Q: What chemical problem does this site pose?

A: The target, a DUF1878 domain-containing protein from Bacillaceae, presents a helical surface rich in acidic and polar side chains, with few hydrophobic ones. A nanobody must compensate for the water it strips from those groups. All structures and binding changes here are computed, not measured.

Q: The target sequence is: MKSEQLNKIIEKVVEGIYKDYPEILERFGERGKQKCFEDNEHHFRHLETALNMNNNQFFIDYALWLNNVLTSRGMKTEHLIDNFKRIDQVLLAETDFCNKESYQSMLSEAIEELYNIELI

The starting nanobody, numbered sequentially like the target, is: QVQLQESGGGLVQAGGSLRVSCAASGRDYHILIMAWFRQAPGKEREFLAAMRGSGRTEYGDSVRGRFTISRDYAKNSVDLQLDGLRPEDTAVYYCAAAEVPIRASALDRYDYWGQGTQVTVSS

Predicted structure:
């Protein structure tokens, strides 16, 4: 995956989150926006690692762990679900992104598992 | 908002095959499940098959082994291959979708429906 393409994708994701949830900027400030970018870098690194290992569970475990961390800091699981949905939407628009279908499959599985936590 | 468009229906002889396709369009949506249902005149809609975003599939009992659901990434569609068609398979075939996890057969839980495509199987 090319670093420049990845950065542009992550910028679109973060921009979309803050456009739709401006209260997150008020609650967590500009430092929160930078952390959102860094978290998305981590999401893509874990997706790539899971793909290279041929082990989708690696990404699922990461998502569940991250949800525990984020909710302990006052965020809701639905914010993480929204983040993953936005990654999927941005990837759908990318014509030349390698392994897009595998990334989207892992994202969809993680989102489903996160919804299951909400029900429990 | 999501719009679903079915295609591929038509008239076919008994024992024949058809492929029906469902394309989703719109903005700001994320579909977690797409499913195929059918409705014959005077009957309730019947669950046929579902494809989850993960790639996992589920089938209704009446069509297991004859119908195959798949995703066509080139066409960005979810397709249902109808094999071994019989006159009792004559129905309008509907595509449905949801953005949250639901049971595949839960007819009342799907938020988006296509307009349907007619499949007619002659003797």

Does a nanobody with H30->Y in CDR1 and R56->K in CDR2 have less predicted affinity?

A: No, it has far more. The start has no reliable pose, whereas Y30 now lies against target K85, D88 and I111, hydrogen-bonding to D88, and K56 forms a salt bridge with target E109. Neither substitution can take sole credit. This becomes the incumbent, the best design so far, on which the next step builds.

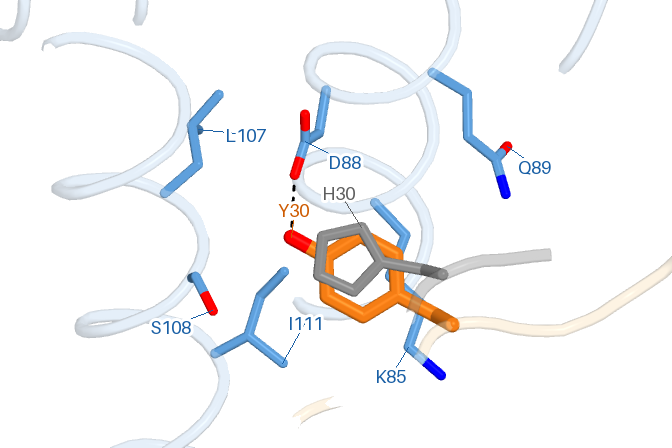
H30->Y near target K85, D88 and I111, with the old side chain gray, the new one orange and target residues blue. These views use one predicted model apiece and draw its polar contacts as dashes; the text goes by what most predictions agree on, which may be fewer bonds.

Q: Do R52->Q and S54->Q in CDR2 make it stick better in the model?

A: No, far worse. R52 pairs with target E112, while S54 touches target E109 and hydrogen-bonds through its backbone to S105. With the glutamines, no dependable pose emerges. Losing the charge may contribute.

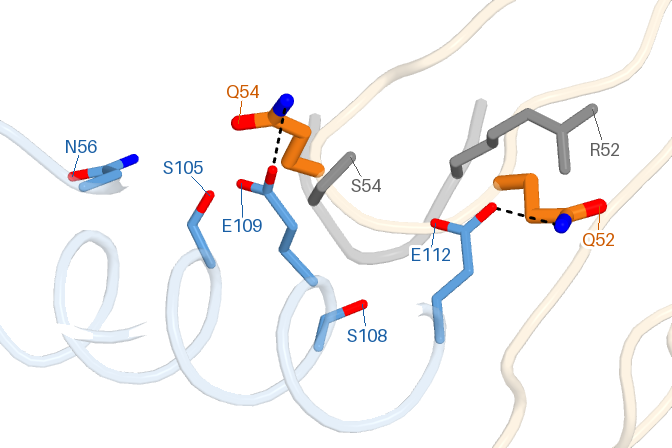
R52->Q and S54->Q near target S105, E109 and E112.

Q: Is predicted binding preserved, improved or reduced by Y30->A?

A: Greatly reduced. Alanine has neither the ring that covers target K85 and I111 nor the hydroxyl for D88, and the placement becomes uncertain. Y30 looks like an anchor.

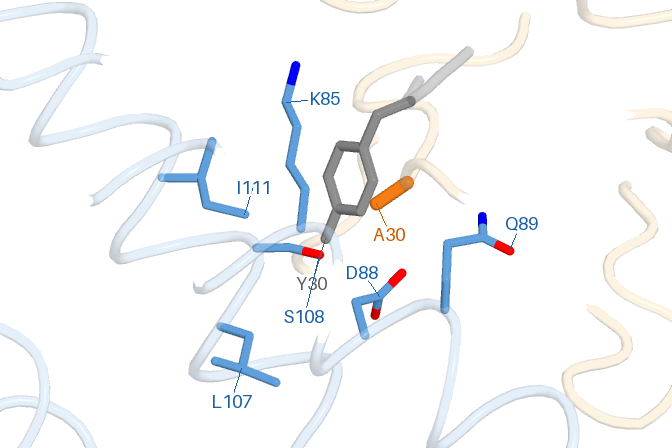
Y30->A near target K85, D88 and I111.

Q: Is modelled binding worse or better with Y30->K plus G55->N in CDR2?

A: Much worse, with no credible pose. Lysine could in principle pair with target D88, but lacks tyrosine's flat packing surface. G55 has no steady contact, though replacing it could strain the loop.

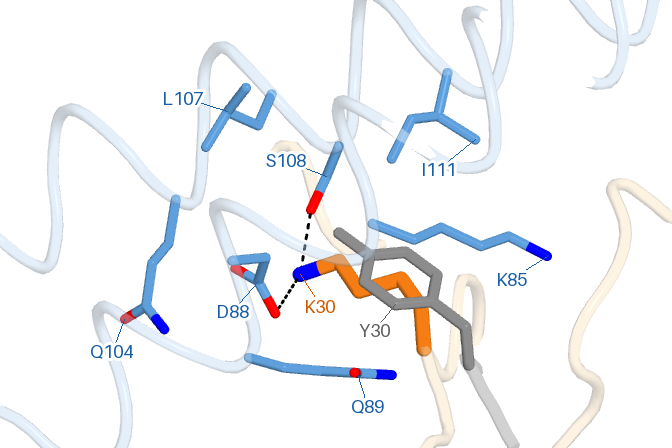
Y30->K near target K85, D88 and I111.

Q: Does S54->P leave less predicted affinity?

A: Yes, far less, and docking becomes unreliable. Proline removes the backbone NH and restricts the loop, which may disturb the hydrogen bond to target S105 and the contact with E109.

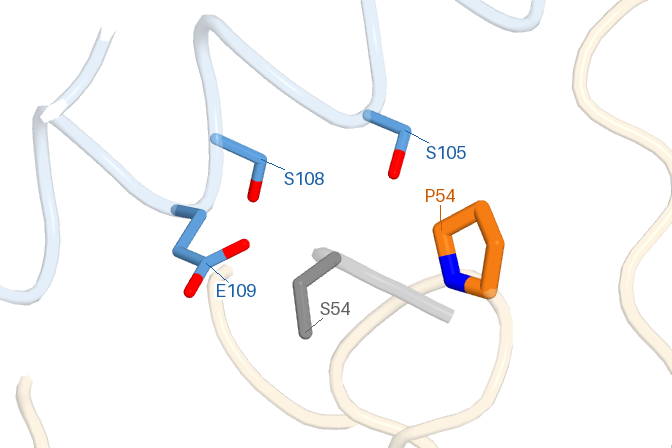
S54->P, overlaid on the earlier pose, near target S105, S108 and E109.

Q: Do Y29->V in CDR1 and P101->L in CDR3 improve modelled binding?

A: No, it falls sharply, leaving no trustworthy pose. Y29 only grazes target Q89, whereas P101 rests on target E112 and Y115. That makes the proline the likelier loss, without isolating it.

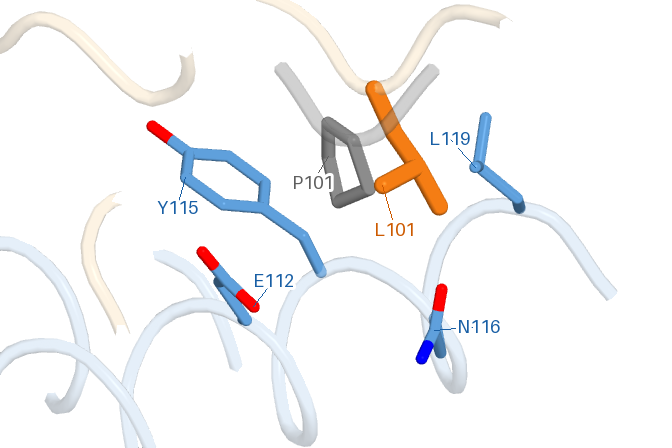
P101->L near target E112, Y115 and N116.

Q: What becomes of predicted binding with Y30->S and P101->D?

A: It is greatly reduced, and the pose is unresolved. Serine keeps a hydroxyl without tyrosine's reach toward target D88, and aspartate would bring negative charge beside target E112. Either could hurt.

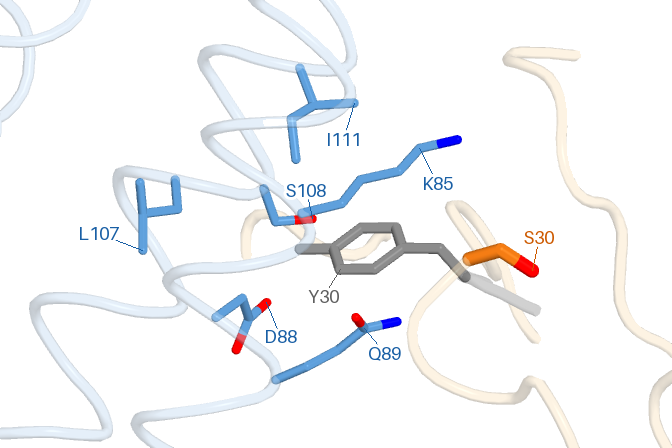
Y30->S, overlaid on the earlier pose, near target K85, D88 and I111.

Q: Is Y30->N predicted to be worse or better?

A: Far worse, with no convincing placement. Asparagine can hydrogen-bond, but is probably too short to replace a ring spanning target K85, D88 and I111.

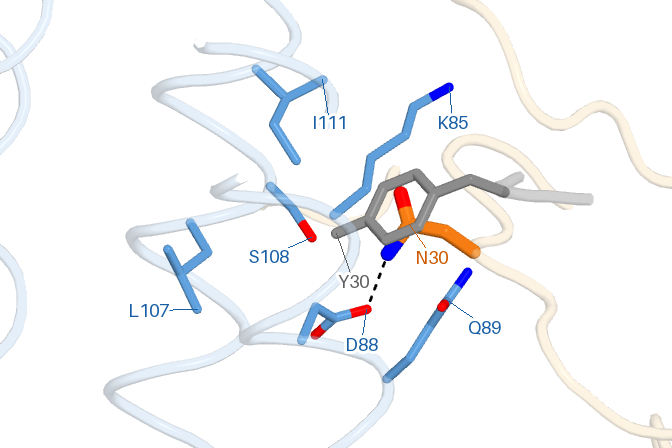
Y30->N near target K85, D88 and I111.

Q: Does M34->R in CDR1 lower the expected affinity?

A: No, it raises it, and R34 joins the incumbent. Neither side chain steadily touches the target, so contacts do not explain the gain. Effects on loop shape or overall charge are possibilities.

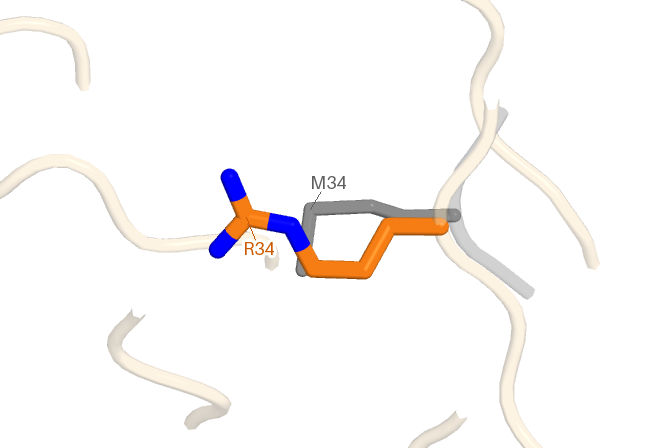
M34->R, with no target residue close enough to draw.

Q: Do K56->I and P101->I tighten predicted binding?

A: No, they weaken it greatly. Position 56 loses its salt bridge to target E109, and the nanobody docks differently. Residue 101 leaves target E112 and Y115 for Y21, E78, H79 and D82, with backbone hydrogen bonds to D82 and R86. New contacts need not mean a better interface.

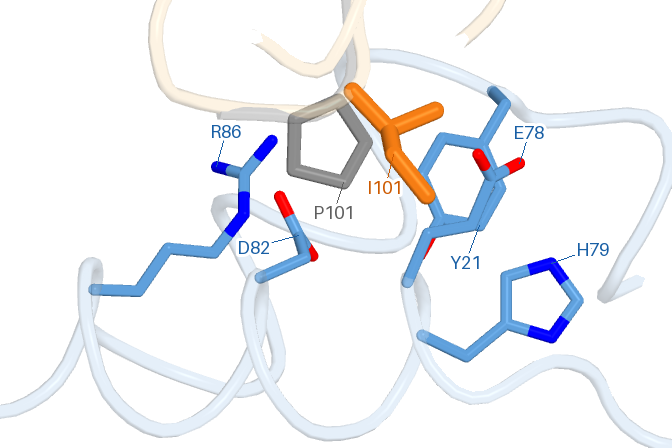
P101->I, with the binders superimposed, near target Y21, E78, H79, D82 and R86.

Q: With Y30->D and S54->Y, is modelled binding preserved, improved or reduced?

A: Severely reduced, without a reliable pose. In this incumbent, Y30 also touches target Q89 and hydrogen-bonds to S108, so there is much to lose. A tyrosine at 54 might also crowd target E109.

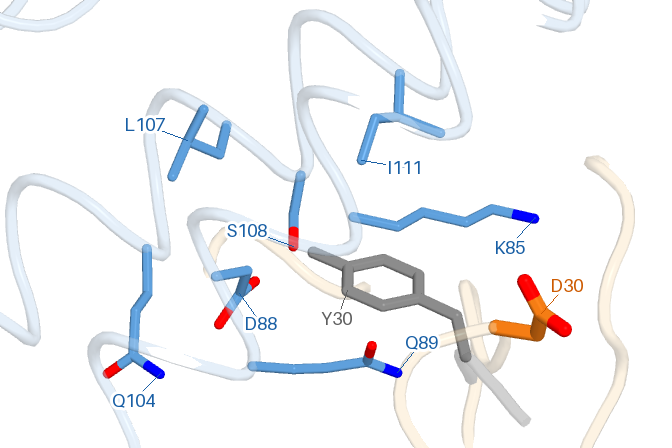
Y30->D, overlaid on the earlier pose, near target K85, D88 and S108.

Q: Is Y30->D alone worse or better in the model?

A: Far worse, and again the placement is uncertain, so this substitution suffices for the loss. It removes the ring's packing and would put a carboxylate near target D88, where repulsion is plausible.

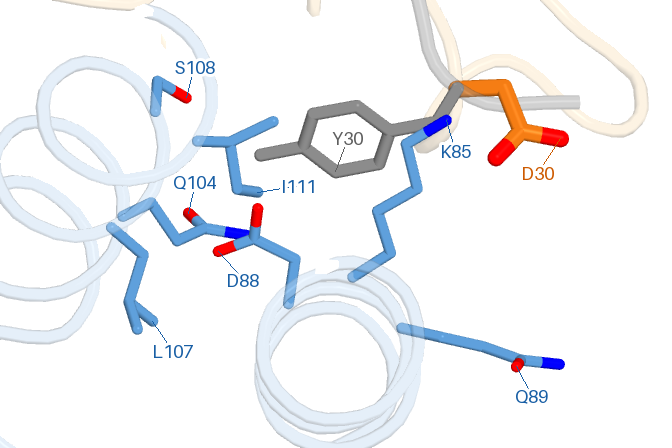
Y30->D near target D88, Q89 and I111.

Q: Does P101->I by itself retain less predicted affinity?

A: Yes, far less. Isoleucine still touches target E112 and Y115, but binder L32 loses target I111 and binder V100 loses target Y115. Proline's compact, rigid ring may keep these hydrophobic residues seated.

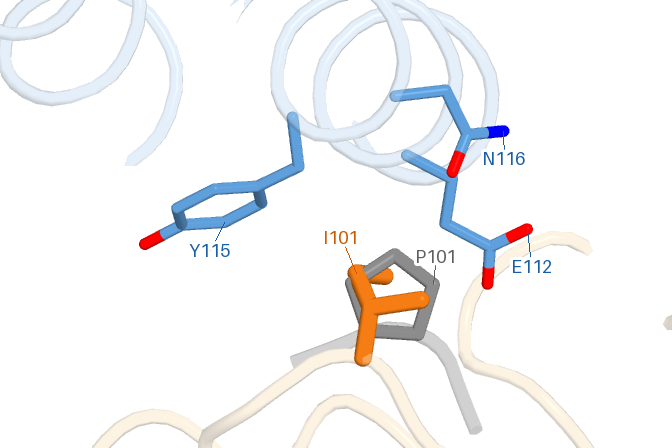
P101->I near target E112, Y115 and N116.

Q: Do Y30->W and G53->S in CDR2 strengthen modelled binding?

A: No, it drops steeply. Tryptophan still covers target K85, D88 and I111, but loses Q89 and the hydrogen bonds to D88 and S108. Binder L32 also leaves I111. This comes despite new hydrogen bonds from S53 to target S108 and from framework Y73 to target Q104. The substitutions' effects cannot be separated.

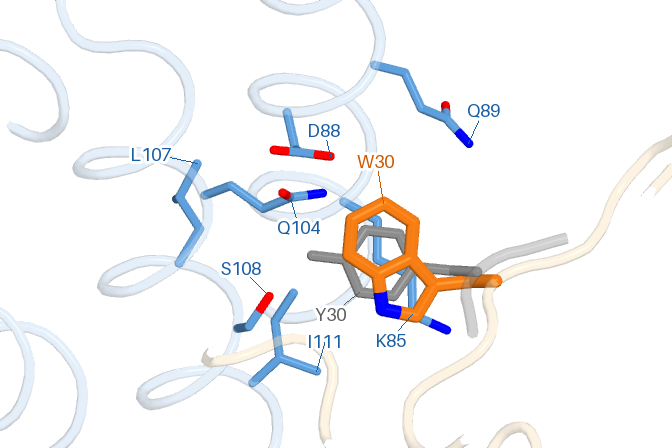
Y30->W near target K85, D88, S108 and I111.

Q: How does predicted binding fare with Y30->F and G55->P?

A: It is reduced, though less drastically. Phenylalanine keeps the packing on target K85, D88 and I111, but loses Q89 and the hydroxyl's hydrogen bonds. P55 just brushes target S105. Binder L32 shifts from target I111 and Y115 to S108, and the K56 salt bridge breaks, so the hydroxyl cannot take all the blame.

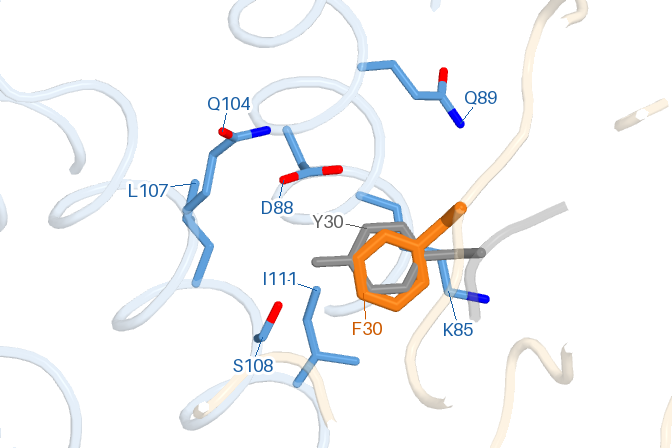
Y30->F near target K85, D88, S108 and I111.

Q: Is expected binding worse or better with R52->Y?

A: Much worse. The salt bridge to target E112 gives way to a glancing contact. Binder Y30 also loses its hydrogen bond to target D88, and binder L32 leaves I111 and Y115. As with glutamine here, the missing charge is a plausible cause.

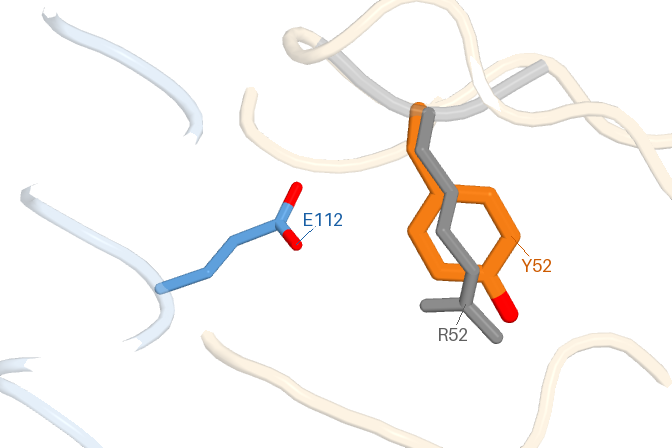
R52->Y near target E112.

Q: Does G53->R leave less predicted affinity?

A: No, more, and it is kept. Glycine only skims target Q104, S105 and S108, while arginine lies along Q104 and S108 and forms a salt bridge with D88. Binder Y30 gives up its hydrogen bond to target S108, but the S54 backbone gains one, and binder Y73 bonds to target Q104. A long cation seems to fill spare room and reach an acid.

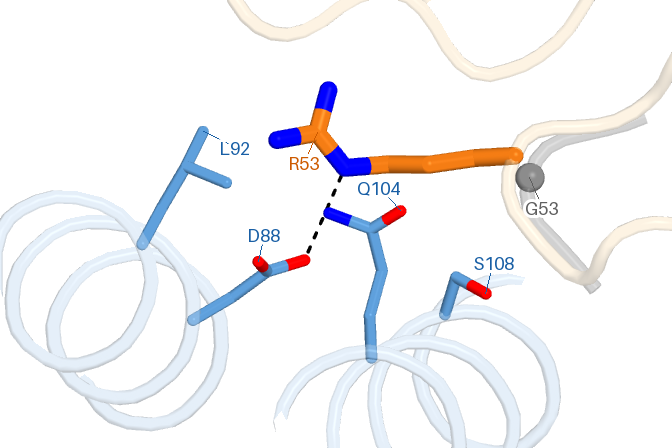
G53->R near target D88, Q104 and S108.

Q: Which design is best overall?

A: The one combining H30->Y, M34->R, R53 in place of glycine and R56->K. Its interface is confidently modelled, and its predicted binding is far better than the start's.

Its sequence is: QVQLQESGGGLVQAGGSLRVSCAASGRDYYILIRAWFRQAPGKEREFLAAMRRSGKTEYGDSVRGRFTISRDYAKNSVDLQLDGLRPEDTAVYYCAAAEVPIRASALDRYDYWGQGTQVTVSS

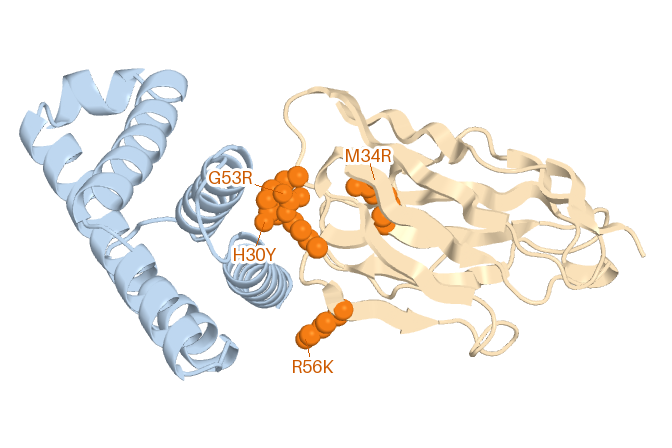
The final complex, with the target pale blue, the nanobody pale orange and side chains that differ from the start as orange spheres.

Q: What does this target want from a binder?

A: The predictions favor a tyrosine at binder position 30, its ring against target K85, Q89 and I111 and its hydroxyl on D88. They also favor cations facing the acids: binder R53 at D88 and K56 at E109. Binder R52 is worth keeping too, although its earlier salt bridge to E112 is not among the final contacts, as is R34, whose benefit is unexplained.

Around these, binder L32, V100 and P101 supply nonpolar packing over the target's I111, E112 and Y115 patch. The small S54 offers backbone hydrogen bonds to target S105 and S108, Y29 offers one to Q89, and framework Y73 meets E101 and Q104.

The predictions disfavor small or acidic residues at 30, and other aromatics there do not help in the pairings tried. Also best avoided are neutral replacements for R52, proline at 54 and swapping P101 for a bulkier hydrophobic residue.